The binder covered a largely hydrophobic surface on a bacterial polyhydroxyalkanoic acid system protein, where strands and helices present nonpolar side chains next to a charged stretch of helix. The binder itself was a 75-residue minibinder with two helices.

Target sequence: MSKPVTITIPHQLGAAEARRRIEEGFGQLIGQAGGVIKDVQKSWTGDALTFSAQAMGQPVSGVLTVFADSVRMDIVLPGLLGVIAGKITGQVKKQGQLLLEKK

Starting binder sequence: SEEEELEALKRAAKRMLSMFIRLVRSFVNHYERMRRRAARAGDKRKAGDLAFVKQLLKVLLRALQQFYTALANDN

In silico complex, binder last:
């Protein structure tokens, strides 16, 4: 069982400009990976970018959801990490830096 | 034993997470270098695009480091 790491990053760009920057800048990563990142798939559904890839032989995936003043990243780590987090305890801090930063 | 298996899984998870942390850190550094190059060339749009993605990667890096710390402490 895997849980995503959820992170929200504020910005003041508006959704369209933030989306454009993600698309252009994300493309630079693919061109630079040199085989460490493979099988990249990405597609937009509205303001949500769904992606998957193999990083160092491990499957990673996630969704970047773009809002007018923030970006939410939901990253799914390889199953081993998800199994460990779920199996060890609910006591392990797995907040992933949610928008609600009251700890 | 089941306890030995759990410890082995934790060690494997720490190793994998450490590898991801190093990879993301290298991407952060690489994006900063590209941003500087674009800025020196006067390409403000490209510099801004790279800066934004670098910001996203830095936050991801911090989250992975927090996960690693939590896993290492296991309290």
């Amino acid at each position: 069982m895997s849980k995503p790491v959820t992170i929200t990053i504020p910005h003041q760009l508006g959704a369209a400009e933030a989306r454009r920057r993600i698309e252009e800048g994300f493309g630079q990563l693919i061109g630079q990976a040199g085989g460490v990142i493979k099988d990249v798939q990405k597609s937009w559904t509205g303001d949500a970018l769904t992606f998957s890839a193999q990083a160092m032989g491990q499957p990673v995936s996630g969704v970047l959801t773009v809002f007018a003043d923030s970006v939410r990243m939901d990253i799914v780590l390889p199953g081993l990490l998800g199994v460990i987090a779920g199996k060890i305890t609910g006591q392990v801090k797995k907040q992933g830096q949610l928008l609600l930063e009251k700890k | 034993s089941e306890e030995e298996e759990l410890e082995a899984l934790k060690r494997a998870a720490k190793r994998m997470l450490s590898m991801f942390i190093r990879l993301v850190r290298s991407f952060v550094n690489h994006y900063e270098r590209m941003r500087r190059r674009a800025a020196r060339a006067g390409d403000k749009r490209k510099a801004g695009d790279l800066a934004f993605v670098k910001q996203l990667l830095k936050v991801l890096l911090r989250a992975l480091q927090q996960f690693y710390t939590a896993l290492a402490n296991d309290n």

All structures and binding effects described here were computed, and none is an experimental observation. Each step edited the binder and was compared with the baseline, meaning the best design up to that point.

Step 1 combined A13M and F52M. Binder Ala13, in the first helix, rested against target Ile84, while Phe52, in the second, sat among target His11, Leu13, Ala18, Arg21, Ile22 and Val71. The pair was predicted to be severely damaging and was dropped. No reliable bound arrangement emerged. Flexible methionine may have replaced the ring poorly at 52 or crowded position 13, but the effects could not be separated.

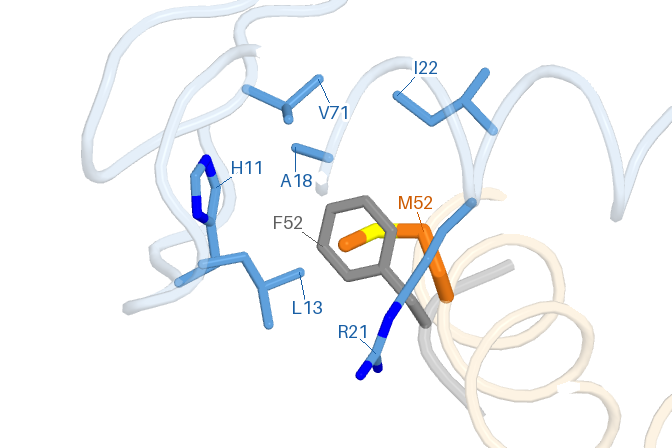
F52M is shown among target His11, Leu13, Ala18, Arg21, Ile22 and Val71, with the old side chain gray, the new one orange and target residues blue. The close-ups each come from a single predicted structure, whose polar contacts are dashed; only those that persist from model to model count as bonds in the text.

Step 2 made F20H and L23K in the first helix. Phe20 lay against target Gln58, Val60, Pro78 and Leu81, and Leu23 against target Val36 and Met56. These edits were predicted to weaken binding greatly, so the baseline stood. His20 only grazed target Leu81, Lys23 kept just target Met56, and binder Leu9, Lys10 and Met16 lost contacts too. Polar side chains probably suited this greasy patch badly.

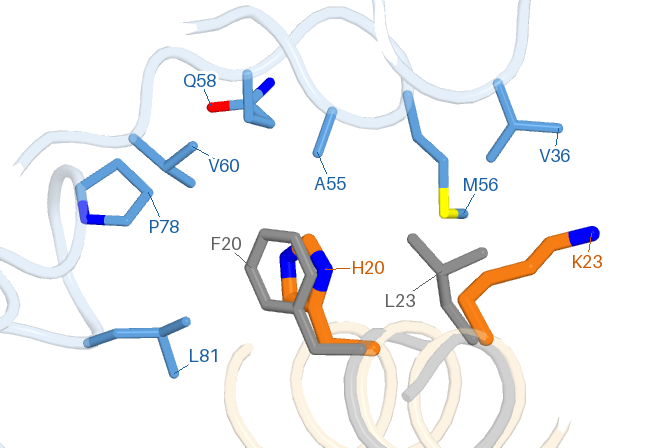
F20H and L23K are shown with target Val36, Met56, Gln58, Val60, Pro78 and Leu81.

Step 3 paired Y31F with K46H. Tyr31, in the first helix, touched target Gly25 and Leu29 and hydrogen bonded to their backbone, while Lys46, in the second, hardly reached target Gln28. The pair was predicted to be tolerated, without gain, and was not kept. Phe31 met target Gln28 and Leu29, and His46 stayed marginal, suggesting that the tyrosine's hydrogen bonds were dispensable.

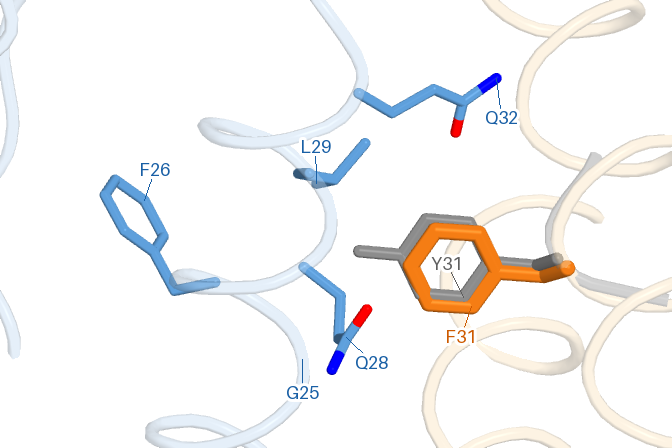
Y31F is shown beside target Gly25, Phe26, Gln28, Leu29 and Gln32.

Step 4, L9A, shortened a first-helix residue that leaned on target Ile84. Predicted binding was essentially unchanged, and the baseline stayed. Alanine still reached Ile84, so a long side chain seemed unnecessary here.

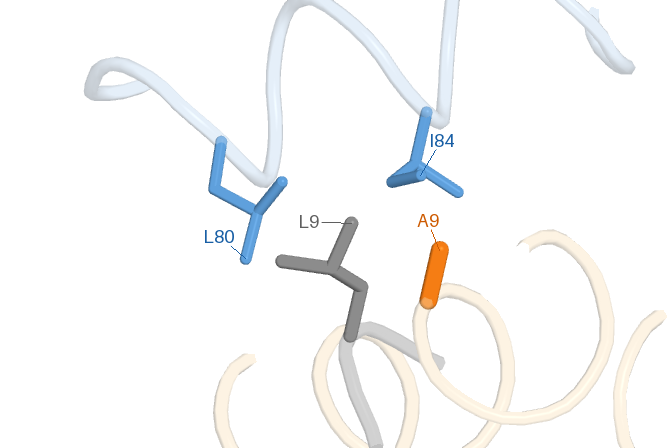
L9A is shown near target Leu80 and Ile84.

Step 5 introduced V53F and D74F. Val53, in the second helix, touched target Gly25, and Asp74, in the binder's tail, brushed target Ile88. Together they were predicted to strengthen binding, and both entered the baseline. Phe53 contacted target Gly25 and Phe26, Phe74 lay on target Ile88 and Gln91, and binder Asp49 gained a salt bridge to target Arg21. The rings probably buried more nonpolar surface, although neither could be credited alone.

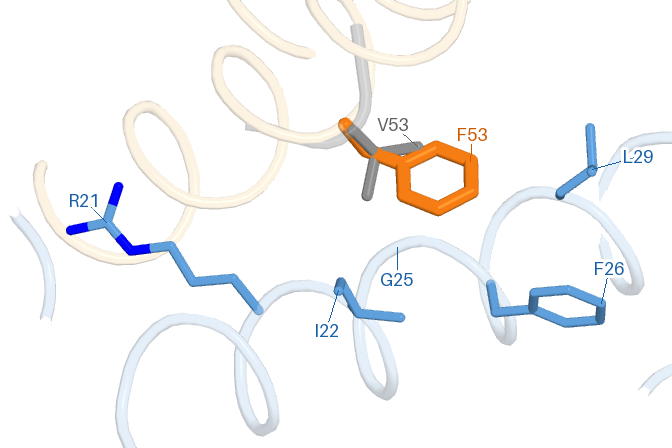
V53F is shown with target Arg21, Ile22, Gly25, Phe26 and Leu29.

Step 6 was L56D, at a second-helix leucine in contact with target Ile9. It was predicted to be highly damaging and was discarded. The variant could not be placed on the target with confidence. A likely cause was the cost of stripping water from a carboxylate to bury it among hydrophobic side chains.

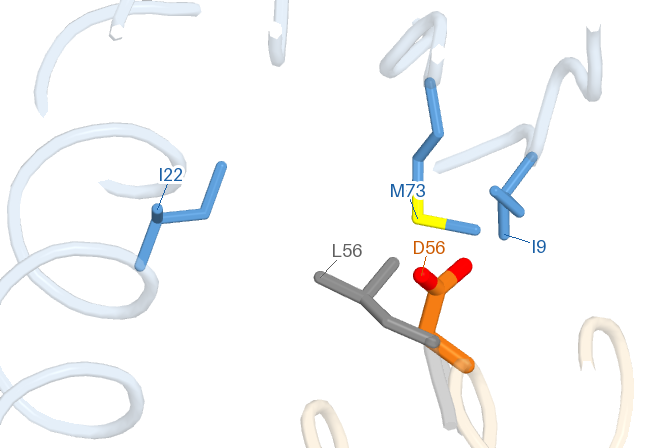
L56D, with the variant laid onto the earlier design's pose, is shown beside target Ile9, Ile22 and Met73.

Step 7 applied Y31F alone. In this baseline, Tyr31 hydrogen bonded to the backbone of target Gly25 and Leu29 and pressed against target Gln28 and Leu29. The edit was predicted to be advantageous and was carried forward. Phe31 fitted against target Gly25, Gln28 and Leu29, and binder Phe53 now reached target Ile22. Losing the hydroxyl may have let both rings settle better. The contrast with step 3 could reflect either the new background or the absence of K46H.

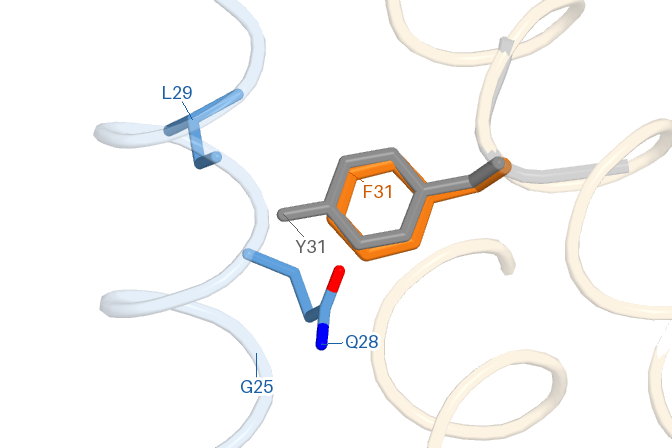
Y31F is shown against target Gly25, Gln28 and Leu29.

Step 8 combined F31Y with D49E. Phe31 had the contacts just described, while Asp49, in the second helix, formed salt bridges with target Arg20 and Arg21 and lay near target Glu17. The combination was predicted to weaken binding and was set aside. Tyr31 regained its backbone hydrogen bonds. Glu49 kept only the Arg20 bridge and approached the like charge of target Glu24. Either the restored hydroxyl or the poorer charge pairing could have contributed.

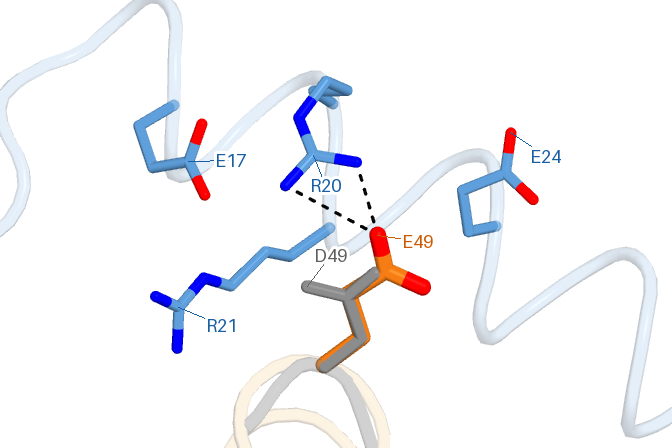
D49E is shown among target Glu17, Arg20, Arg21 and Glu24.

Step 9 made V59G and L71V in the second helix, where Val59 touched target Ile7 and Ile9, and Leu71 touched target Ile88. This pair was predicted to be advantageous and became part of the baseline. Gly59 scarcely met the target strand, Val71 shifted to target Ile84, and binder Leu56 added contacts with target Ile22 and Met73. Glycine usually costs helix stability, but the smaller residues may together have let the helix seat more closely.

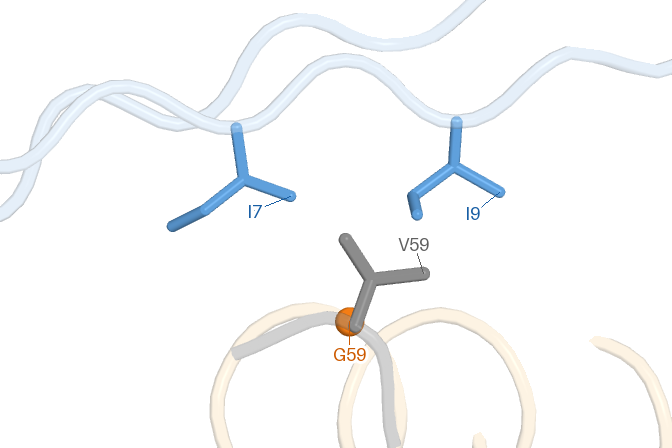
V59G is shown next to target Ile7 and Ile9.

Step 10, G48A, altered a second-helix residue whose backbone hydrogen bonded to target Arg21. The edit was predicted to be neutral and was not adopted. Alanine kept the bond, as expected for a main-chain interaction.

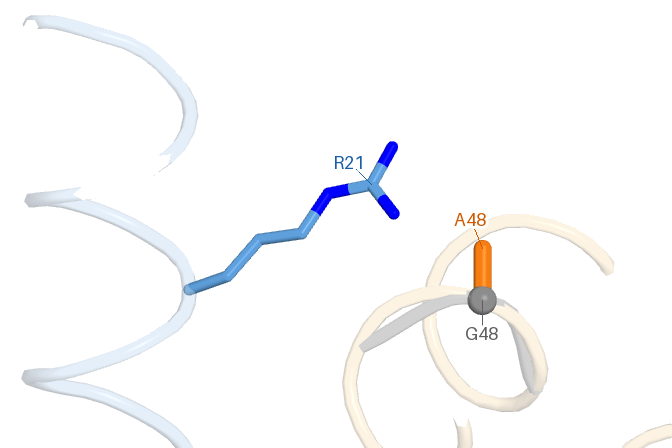
G48A is shown beside target Arg21.

Step 11 joined A13S to F74L. Ala13 by now only skimmed target Leu80, Leu81 and Ile84, whereas Phe74 covered target Ile84, Lys87, Ile88 and Gln91. The edits were predicted to be tolerated, leaving the baseline as it was. Ser13 touched Ile84, and Leu74 kept the ring's partners, suggesting that position 74 did not need to be aromatic.

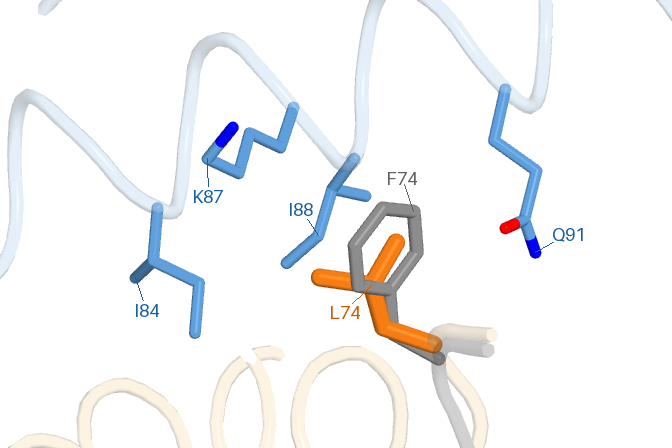
F74L is shown with target Ile84, Lys87, Ile88 and Gln91.

Step 12 tried H30K with F74L. His30, in the first helix, lay against target Gln32 and hydrogen bonded to it, and Phe74 sat as before. Predicted binding stayed about level, and neither edit was retained. Lys30 bonded to the backbone of Gln32, and Leu74 again preserved the tail's contacts. One hydrogen bond donor apparently could stand in for another.

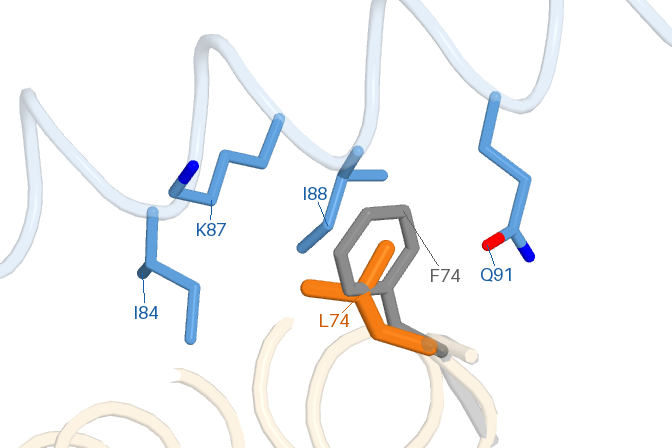
F74L is shown facing target Ile84, Lys87, Ile88 and Gln91.

Step 13 was N75I, at the binder's C-terminal residue, whose backbone hydrogen bonded to target Gln91. It was predicted to be tolerated but was not kept. Ile75 lost the bond and made only glancing contact, so that interaction probably mattered little.

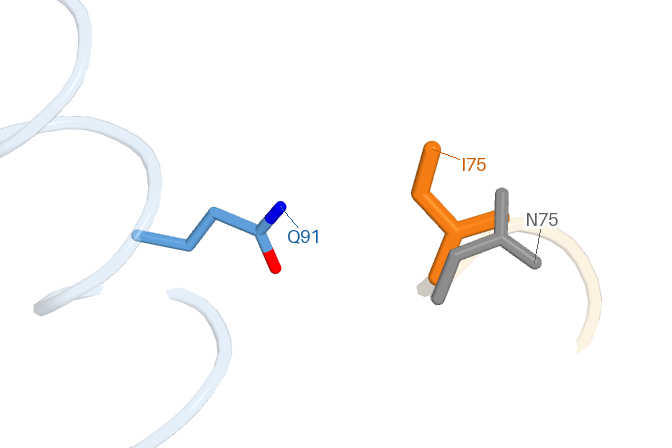
N75I is shown near target Gln91.

Step 14 brought M16Q and M19S into the first helix. Met16 rested on target Pro78, Leu80 and Leu81, and Met19 on target Met56. Little change in binding was predicted, and the methionines stayed. Gln16 retained target Leu81 and hydrogen bonded to target Gln58, while Ser19 still touched Met56. The new bond may have offset the lost packing.

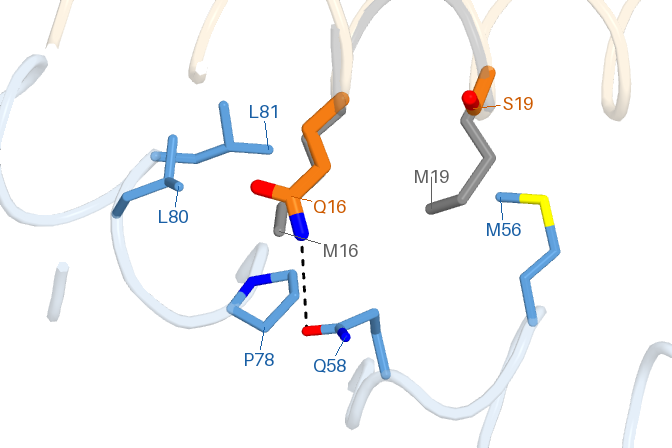
M16Q and M19S are shown with target Met56, Gln58, Pro78, Leu80 and Leu81.

Step 15 combined Q66E and N75V. Gln66, in the second helix, had no lasting contact with the target, and Asn75 had its backbone bond to target Gln91. The pair was predicted to be neutral and was left out. Glu66 likewise found no partner and Val75 kept the bond, so neither side chain appeared important.

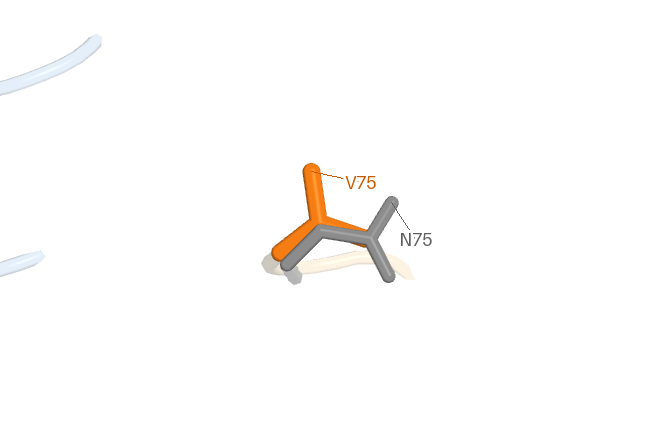
N75V is shown with no target residue close enough to be drawn.

Step 16 made L23I and L56M. Leu23 contacted target Val36 and Met56, and binder Leu56 contacted target Ile9, Ile22 and Met73. The swaps were predicted to be tolerated, and the baseline held. Ile23 kept the same partners, while the binder's new methionine kept Ile22 and Met73. Set beside steps 2 and 6, this suggested that nonpolar character mattered more than exact shape.

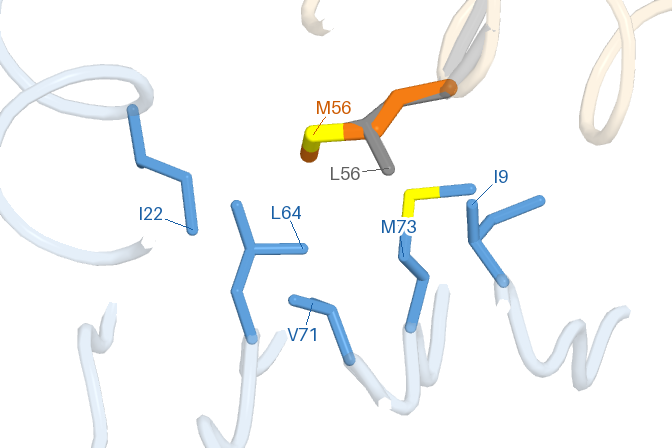
L56M is shown with target Ile9, Ile22, Leu64, Val71 and Met73.

Step 17 paired D49M with F53Y. Asp49 bridged to target Arg20 and Arg21, and Phe53 nestled among target Ile22, Gly25, Phe26 and Leu29. The pair was predicted to weaken binding sharply and was rejected. Met49 touched target Arg21 and Glu24 but could form no salt bridge. Tyr53 hydrogen bonded to the backbone of target Arg21 and Gly25 and lost contact with Ile22, Phe26 and Leu29. The missing charge, the displaced ring or both may have been responsible.

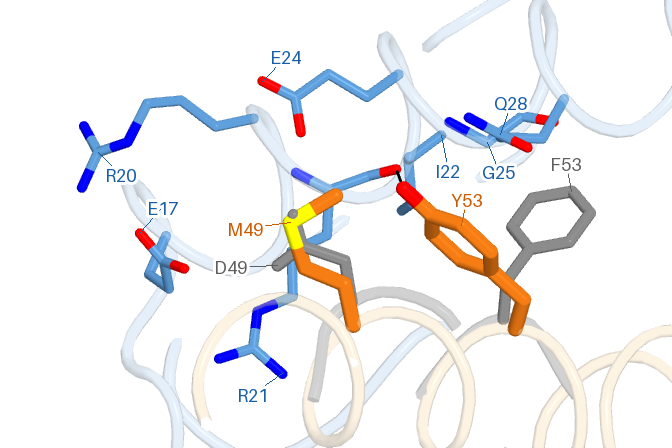
F53Y and D49M are shown with target Glu17, Arg20, Arg21, Ile22, Glu24, Gly25 and Gln28.

The best design overall was the baseline from step 9, carrying Y31F, V53F, V59G, L71V and D74F. It was predicted to bind far better than the start, with a confidently modelled interface.

Final binder sequence: SEEEELEALKRAAKRMLSMFIRLVRSFVNHFERMRRRAARAGDKRKAGDLAFFKQLLKGLLRALQQFYTAVANFN

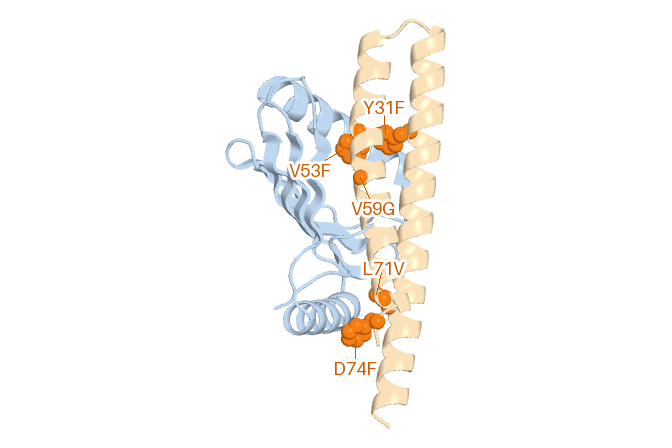
The final complex is shown with the target pale blue, the binder pale orange and side chains that differ from the start as orange spheres.

For this target, the predictions favored a broad hydrophobic face spanning both binder helices. Phenylalanines at binder positions 20, 27, 31, 52, 53 and 67 carried much of the modelled interface, although 27 and 67 were never varied and only 31 was edited alone. Nonpolar chains suited 23 and 56, either phenylalanine or leucine suited 74, and smaller residues at 59 and 71 were favored as a pair. The preferred polar contacts were binder Asp49 facing target Arg20 and Arg21, and a hydrogen bond donor at 30 facing target Gln32. Binder positions 9, 16, 19, 48, 66 and 75 accepted the substitutions tried. The predictions argued most directly against a negative charge at 56 and, in the improved background, a hydroxyl at 31. With the caution due to paired edits, they also argued against polar residues at 20 and 23, methionines at 13 and 52, and replacing Asp49 or adding a hydroxyl to Phe53.